# Side-chain replacements in a nanobody against a DUF4258 domain protein

The target is a DUF4258 domain-containing protein from Acidiferrobacter sp. SPIII_3.

Target sequence: MDCSEVKFSGHAVQRMFERDIPKAAIMAIINNGEIIQHYPSGVSVLILGFAGNRPLHVVVARLPEGGTCLVVTTYVPDPQIWSDDYRSRRTP

Starting nanobody, numbered sequentially along the chain: QVQLVESGGGLVQAGGSLRLSCVVSGSIDDIDIMGWYRQAPGKQRELVAAIVDEDFAGYVDSVKGRFTISKDNAKKTVYLQMNSLKPEDTADYFCNLQQYGEEPDDVWGQGTQVTVSS

This is the structural model for those sequences.
């Protein structure tokens, strides 16, 4: 994902602390991760990446101008909810 | 259950101003992005402006400098202040809320019509 600047919401910082997700891992995922979903609103995406063997989901918003990306939230995808490749939700 | 109700639309002369409101009812228990979208007859719905909390806001080029999005968390309301209105701004205006997490959700209001006469 091509960002000229990356900012973190207070919510994202809180979730990174609670979930033991370092900022460096988030930055690497923004740069090298896979966009696996475009949210319906059209301003945000879900990015899949890995810190070592640890899968991470990162929600990033980007508006048309400015090139600034905002990290909205992040989490470790729950294997009970997400497929083995972390790209799709499991059907109940 | 989150619900969105827009208000403040109407008929205005070119160069005029309107303020749209979007009231959120129900519980919001995670981070969201709220935005204003518009749809002119026969056209696709398009983003106008979006805001995360009260701090991060962005605008499409066609409205930048003329429109301001703001959020009042105490009133659970998002506003769109529209100044220097043009006939090209004529559309139905919709509020959207996108929530995130393991069970993401998006919610749309029913819209409010803005008509700008020349």
């Amino acid at each position: 994902m091509d960002c000229s600047e990356v900012k973190f919401s207070g919510h994202a910082v809180q979730r990174m602390f609670e979930r033991d997700i370092p900022k460096a891992a988030i930055m690497a995922i923004i740069n090298n991760g896979e966009i696996i979903q475009h949210y319906p609103s059209g301003v945000s995406v879900l990015i899949l990446g890995f810190a070592g063997n640890r899968p991470l989901h990162v929600v990033v918003a980007r508006l048309p101008e400015g090139g600034t990306c905002l990290v909205v939230t992040t989490y470790v995808p729950d294997p009970q909810i997400w497929s083995d490749d972390y790209r799709s939700r499991r059907t109940p | 259950q989150v619900q969105l109700v827009e208000s403040g639309g109407g008929l205005v002369q070119a160069g005029g101003s309107l303020r749209l409101s979007c009231v959120v009812s129900g519980s919001i228990d995670d981070i969201d992005i709220m935005g204003w979208y518009r749809q002119a007859p026969g056209k696709q719905r398009e983003l106008v402006a979006a805001i995360v909390d009260e701090d991060f806001a962005g605008y499409v080029d066609s409205v930048k400098g003329r429109f301001t999005i703001s959020k009042d968390n105490a009133k659970k309301t998002v506003y769109l202040q529209m100044n220097s209105l043009k006939p090209e701004d004529t559309a139905d205006y919709f509020c959207n809320l996108q929530q995130y997490g393991e069970e993401p959700d998006d919610v749309w209001g029913q819209g409010t019509q803005v008509t700008v006469s020349s």

All structures and binding effects here are computed predictions, not experimental findings.

## 1. A57I/Y100W

The binder's A57, in CDR2, only grazes target L63. The binder's Y100, in CDR3, lies against target Y39, S44, V59 and V72 and hydrogen-bonds to S44. Binding after A57I/Y100W is predicted to be weaker, so the starting design remains the current lead.

I57 still only grazes L63. W100 reaches target T73 but gives up V72 and the hydrogen bond, and binder Q98 loses target Y39. The visible losses center on position 100, though this pair cannot assign the blame.

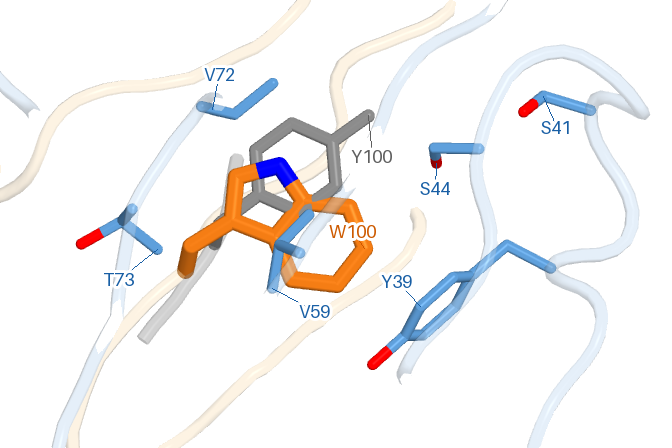
Y100W, with the old side chain in gray, the new one in orange, and target residues including Y39, S44, V59, V72 and T73 in blue. Each close-up shows one of several predicted models, with close polar atoms joined by dashes; the description keeps to bonds found in a majority of the models.

## 2. Y100W

This mutant makes the same replacement of the S44-bonded tyrosine while leaving A57 alone. Y100W renders the binder less potent in the prediction and is dropped.

W100 contacts target Y39, V59 and T73 but leaves S44 and V72. Binder Q98 picks up a hydrogen bond to S44, and binder V52 meets V72 as I31 loses it. The larger indole, with no hydroxyl, probably fits this site less well than tyrosine.

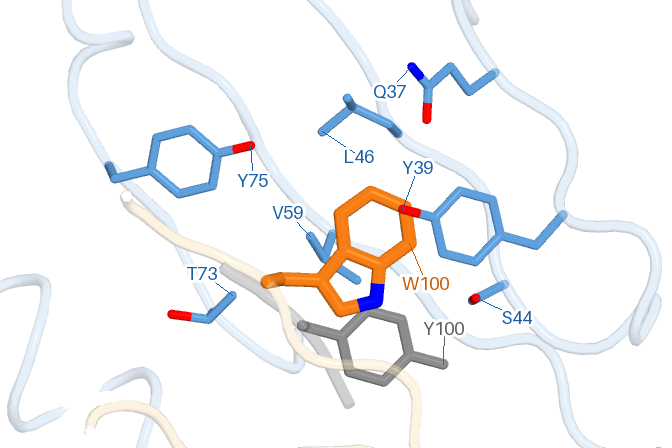
Y100W among target residues including Y39, S44, V59 and T73.

## 3. Q98N

The binder's Q98, in CDR3, rests against target Y39. The predicted effect of Q98N is that binding gets weaker, and Q98 stays.

N98 hydrogen-bonds to target S41 but no longer reaches Y39. Binder P104 also loses target Y39 and R89, and binder I31 loses target V72. Shortening the side chain appears to cost more packing than the new bond repays.

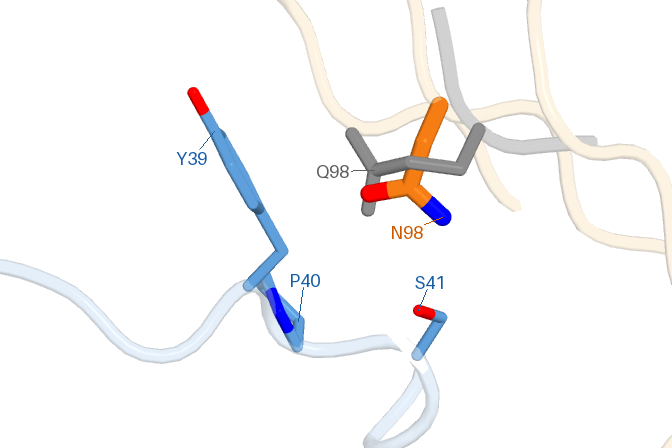
Q98N beside target Y39, P40 and S41.

## 4. F56Q

The binder's F56, in CDR2, sits against target L70. Applied to the current lead, F56Q is predicted to disfavor binding and is not kept.

Q56 still touches L70, so no lost partner explains the result. A flexible, polar amide is plausibly a poorer cover for leucine than an aromatic ring.

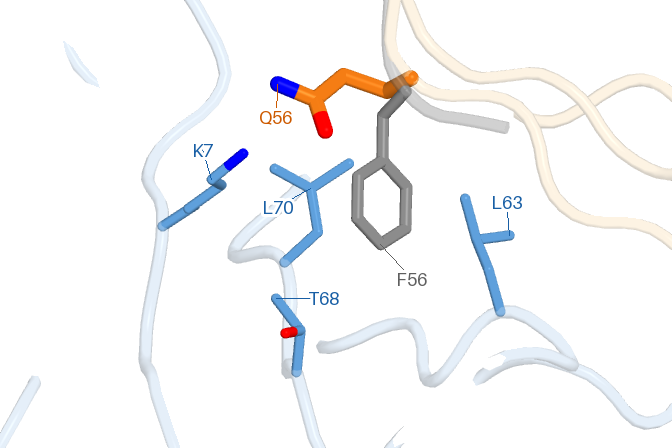
F56Q near target K7, L63, T68 and L70.

## 5. F56Y/D106Y

Tyrosines replace both the binder's F56, on target L70, and its CDR3 residue D106, on target P40. Predicted binding after F56Y/D106Y is about the same, and the current lead stands.

Y56 keeps L70 and adds target K7. Y106 contacts target P40 and S41 and hydrogen-bonds to the P40 backbone, while binder L47 loses target V43. Gains and losses may cancel, or both replacements may matter little.

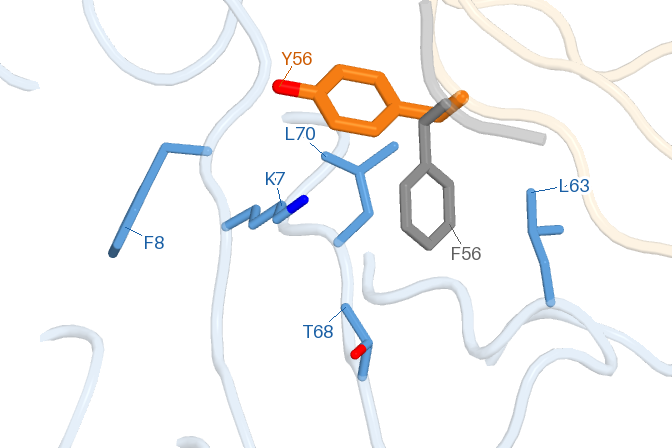
F56Y with target residues including K7 and L70.

## 6. E102R

In CDR3, the binder's E102 touches target I81, and its backbone hydrogen-bonds to target R89. E102R is predicted to render the binder less potent, so it is set aside.

R102 keeps the backbone bond but loses I81 and brings a positive charge close to target R19. The pose shifts. Binder D29 and D32 gain bonds to target R15 and H11, respectively, while binder I31 loses target H11 and V72 and binder I33 loses target V43. Charge repulsion may be what unsettles the fit.

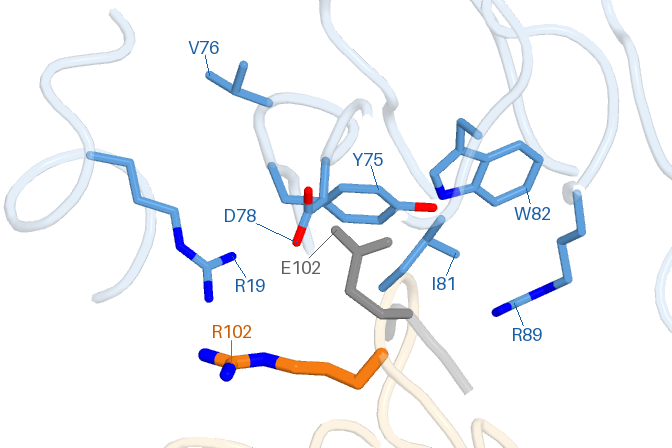
E102R among target residues including R19, D78, I81 and R89.

## 7. Q98R

The binder's Q98, against target Y39, becomes a longer, positively charged residue. The predicted effect of Q98R is weaker binding, and the current lead is unchanged.

R98 keeps the Y39 contact. Elsewhere, binder E102 comes close to the like charge of target D78. That could contribute, but the contacts offer no clear explanation.

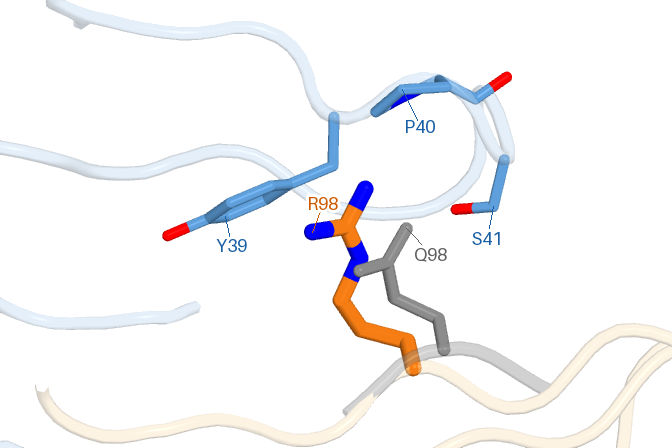
Q98R beside target Y39, P40 and S41.

## 8. I31A/F56Y

The binder's I31, in CDR1, contacts target H11, V72 and T73, and its F56 contacts target L70. Applied to the current lead, I31A/F56Y strongly favors predicted binding. This mutant becomes the current lead, and both replacements carry forward.

A31 keeps H11 and T73, and Y56 adds target K7 to L70. Binder E102 gains a hydrogen bond to the backbone of target D78, though it sits near that residue's negative charge. A smaller residue at 31 may let the loops settle more closely. Neither replacement is tested alone, so the credit belongs to the pair.

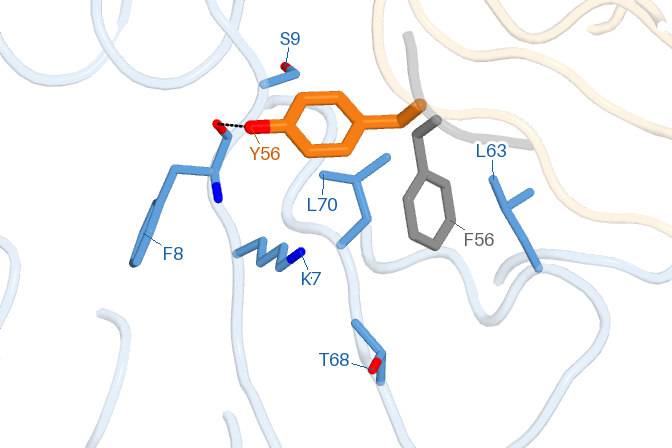
F56Y with target residues including K7, S9 and L70.

## 9. Y100I

The binder's Y100 still spans target Y39, S44, V59 and V72, with its hydrogen bond to S44. Binding after Y100I is predicted to be much weaker, and tyrosine stays.

I100 touches target V59, V72 and T73 but loses Y39 and S44. As with tryptophan alone, binder Q98 takes up a bond to S44 without rescuing the design. Hydrophobicity seems insufficient here: the site apparently suits a flat ring with a polar tip.

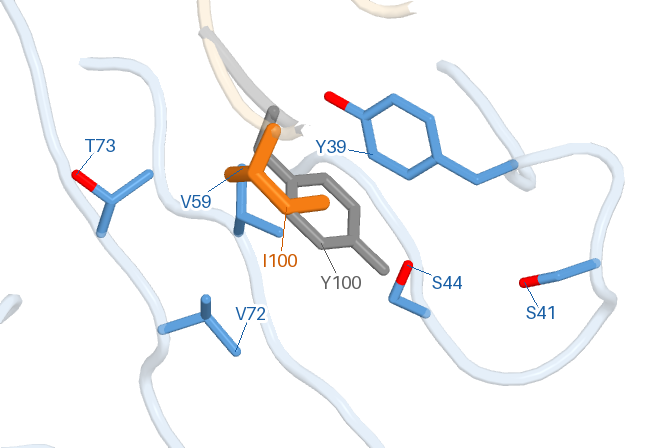
Y100I among target residues including Y39, S44, V59, V72 and T73.

## 10. Y100F/D106E

This mutant removes the hydroxyl of binder Y100, which bonds to target S44, and lengthens binder D106, which touches target P40. Y100F/D106E renders the binder less potent in the model and is not adopted.

F100 keeps the ring contacts but cannot make the hydrogen bond. E106 keeps P40 and bonds to the backbone of target S41, while binder K64 loses its salt bridge to target E65. A role for the hydroxyl fits every replacement tried at 100, although D106E may share the cost here.

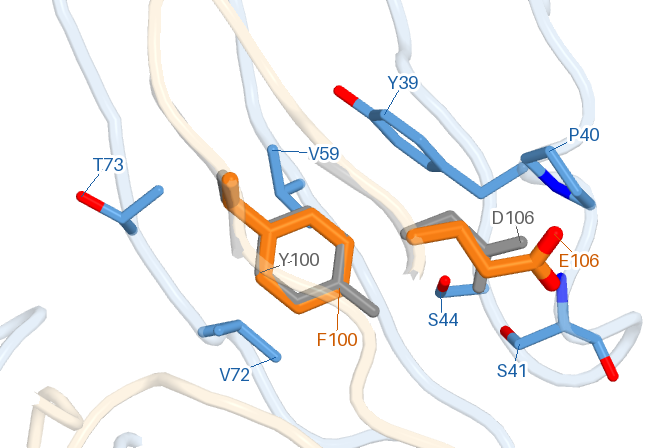
Y100F and D106E with target residues including Y39, P40, S41 and S44.

## 11. I33V/E102F

In the current lead, the binder's CDR1 residue I33 contacts target V43 and V72. The binder's E102 lies along target Y75, D78 and I81, with hydrogen bonds to the D78 backbone and, through its own backbone, to target R89. The expected effect of I33V/E102F is that binding gets much weaker, so neither is kept.

V33 only brushes V72, and F102 hardly reaches R89. The pose shifts, and the binder's Y37, L47 and Y56 lose target S41, P64 and K7, respectively. A new salt bridge from binder D105 to R89 does not make up for this. Both the shorter side chain and the lost polar group could contribute.

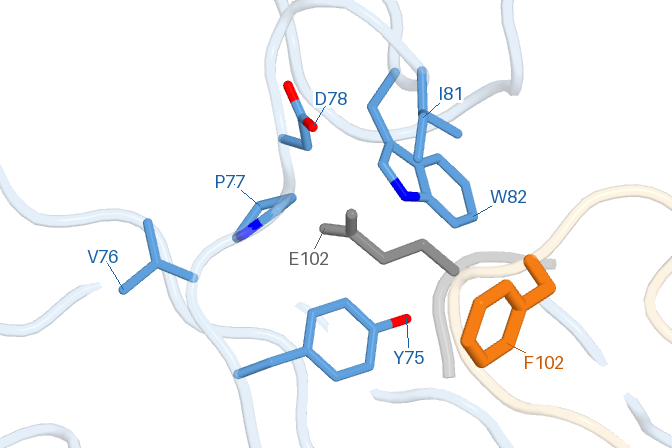
E102F near target residues including Y75, D78, I81 and W82.

## 12. Y56F/N96T

The binder's Y56 contacts target K7 and L70, while its N96, in CDR3, is only in slight contact with target S41. Applied to the current lead, Y56F/N96T is predicted to disfavor binding strongly and is discarded.

F56 leaves K7 and lies against target A61, L63, T68 and L70. T96 has no lasting target contact, and binder P104 loses target Y39. The hydroxyl at 56 may help orient the ring, but N96 could equally be supporting the shape of CDR3.

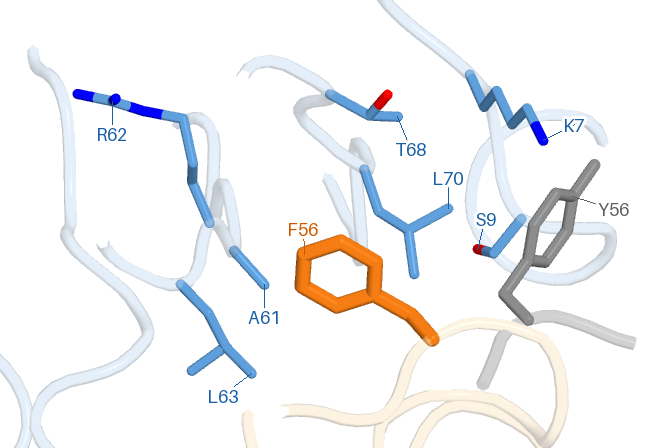
Y56F among target residues including K7, A61, L63, T68 and L70.

## 13. A57Y/G101Y

Both binder residues are small and lightly engaged: A57 near target L63, and G101, in CDR3, near target Y75 and R89. Computed binding after A57Y/G101Y is much weaker, and the current lead stands.

Neither new ring makes more than a glancing contact. Binder Y56 trades target K7 for hydrogen bonds to the backbone of target A61, L63 and T68. Binder L47 loses target V43, and binder E102 loses its bond to target D78. The added bulk seems to disturb its neighbors, though either replacement could be responsible.

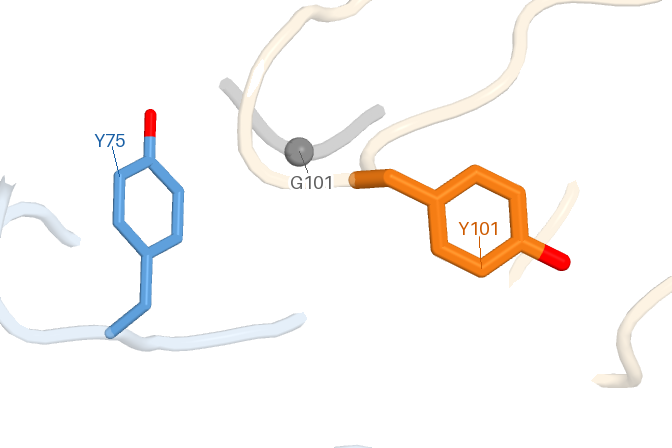
G101Y beside target Y75.

## 14. G58H

The binder's G58, in CDR2, skims target L63 and P64. G58H is predicted to render the binder far less potent, so glycine stays.

H58 only grazes P64, and binder K64 loses its packing against target E65. These small changes do not explain so large a drop. The position may have little room for a side chain, or may need glycine's backbone freedom.

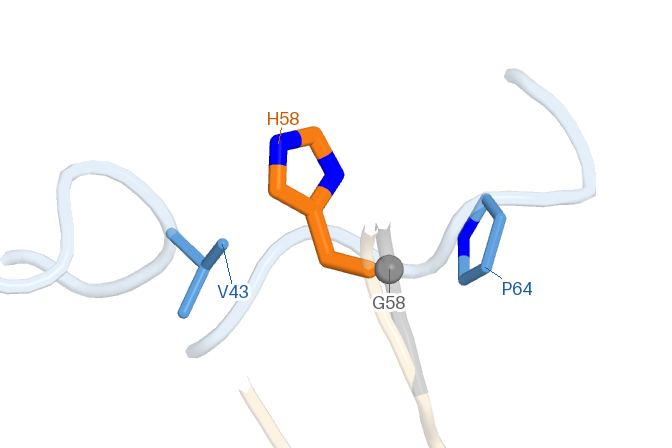
G58H near target V43 and P64, with the old binder laid onto the new pose.

## 15. E102Q

The binder's E102 lies along target Y75, D78 and I81 and bonds to the D78 backbone, close to that residue's own negative charge. The predicted effect of E102Q is that binding gets stronger. The mutant becomes the current lead, carrying Q102 forward with A31 and Y56.

Q102 keeps the packing and the D78 bond, adds target P77, and hydrogen-bonds to target W82 and the V76 backbone, although the bond to target R89 is gone. Binder G101 gains a backbone bond to Y75, and binder E103 meets I81. The amide probably helps by removing repulsion while keeping glutamate's shape, and it can donate hydrogen bonds as well as accept them.

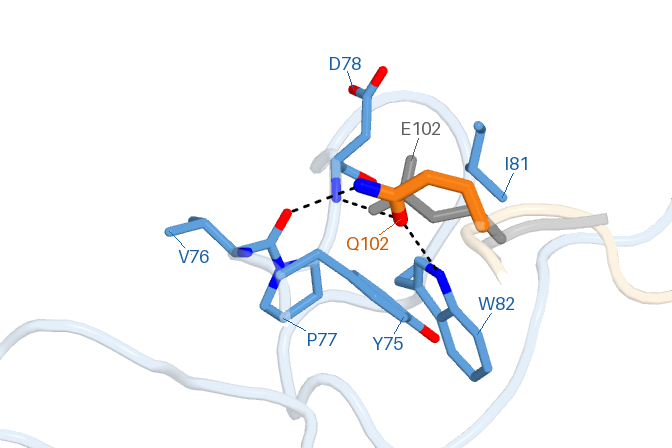
E102Q among target Y75, V76, P77, D78, I81 and W82.

## 16. A57T

The binder's A57 remains at the margin of target L63. Applied to the current lead, A57T is predicted to be roughly binding-neutral and is not carried forward.

T57 makes the same faint contact. This position appears to tolerate a small polar side chain without gaining from it.

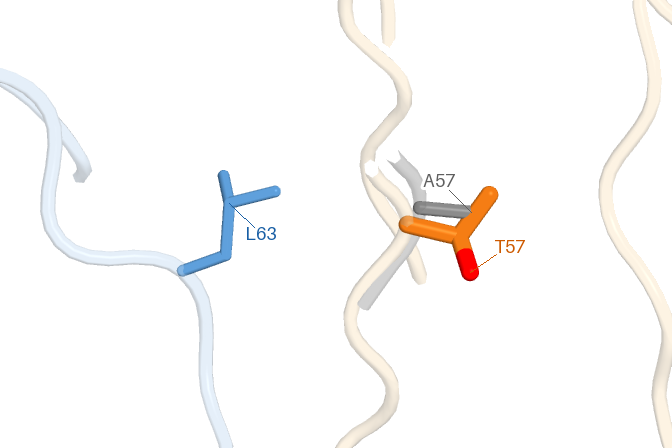
A57T beside target L63.

## 17. D30S/D53N

The binder's D30, in CDR1, hydrogen-bonds to target H11, and its D53, in CDR2, bonds to the backbone of target G10. Binding after D30S/D53N is expected to be about the same, so both aspartates stay.

S30 only brushes H11. N53 bonds to target S9, while binder D55 takes over the G10 backbone. Binder V52 gains target V72, and binder Q98 loses its bond to target S41. This polar patch seems able to exchange partners at little net cost.

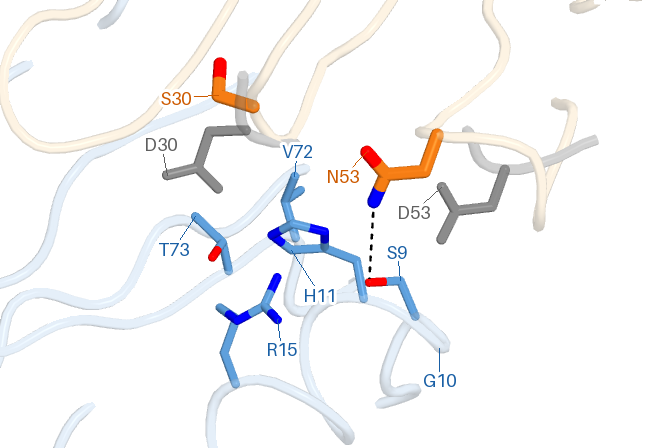
D53N and D30S near target residues including S9, G10, H11 and R15.

## 18. Q98Y

In the current lead, the binder's Q98 rests on target Y39 and hydrogen-bonds to the backbone of target S41. Q98Y renders the binder less potent in the prediction and is not kept.

Y98 contacts Y39 and target P40 but loses the hydrogen bond. Binder D106 loses P40, and binder I33 loses target V43. The ring may displace existing contacts. With asparagine and arginine also falling short, glutamine seems to offer a suitable mix of length and neutral polarity.

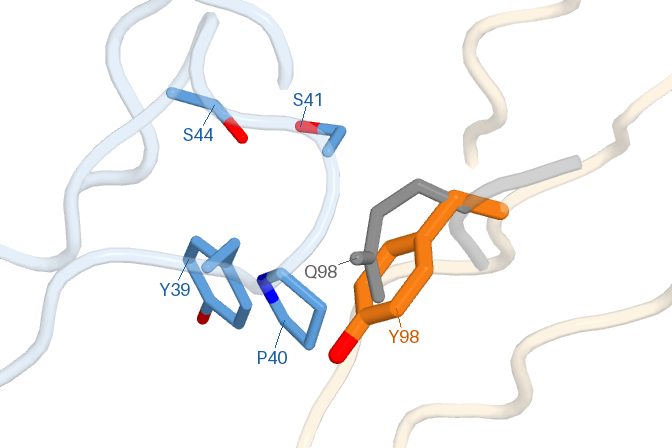
Q98Y beside target Y39, P40, S41 and S44.

## What the predictions favor

The best design overall is I31A/F56Y/E102Q. It has a confidently modelled interface and is predicted to bind much more strongly than the starting nanobody.

Final sequence: QVQLVESGGGLVQAGGSLRLSCVVSGSIDDADIMGWYRQAPGKQRELVAAIVDEDYAGYVDSVKGRFTISKDNAKKTVYLQMNSLKPEDTADYFCNLQQYGQEPDDVWGQGTQVTVSS

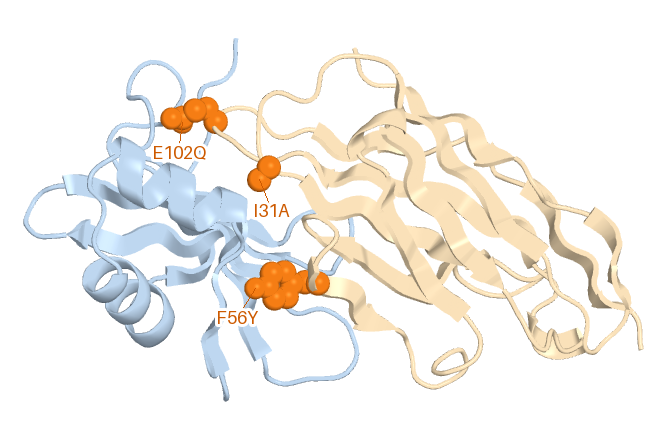
The whole final complex, with the target in pale blue, the binder in pale orange, and side chains that differ from the start as orange spheres.

In CDR3, the predictions favor tyrosine at 100, with its ring against target Y39, V59 and V72 and its hydroxyl at target S44. They favor glutamine at 98, beside target Y39 and S41. At 102 they favor another glutamine, whose neutral amide bonds to the target's V76 and D78 backbone and to W82.

In CDR1 and CDR2, they favor alanine at 31, against target H11, V72 and T73, together with tyrosine at 56, against target K7 and L70. Binder I33 and the framework residue L47 cover target V43. The framework also ties Y37 to target S41 and K64 to target E65, though those framework positions are not varied. Threonine at 57 and the D30S/D53N pair are tolerated without predicted gain.

The predictions argue against either charge at 102, glutamine at 56, histidine in place of G58, tryptophan or isoleucine at 100, and every substitute tried at 98. They also disfavor the pairs Y100F/D106E, I33V/E102F, Y56F/N96T and A57Y/G101Y. A residue that makes little contact is not necessarily free to grow, and a new hydrogen bond often fails to repay the contacts lost around it.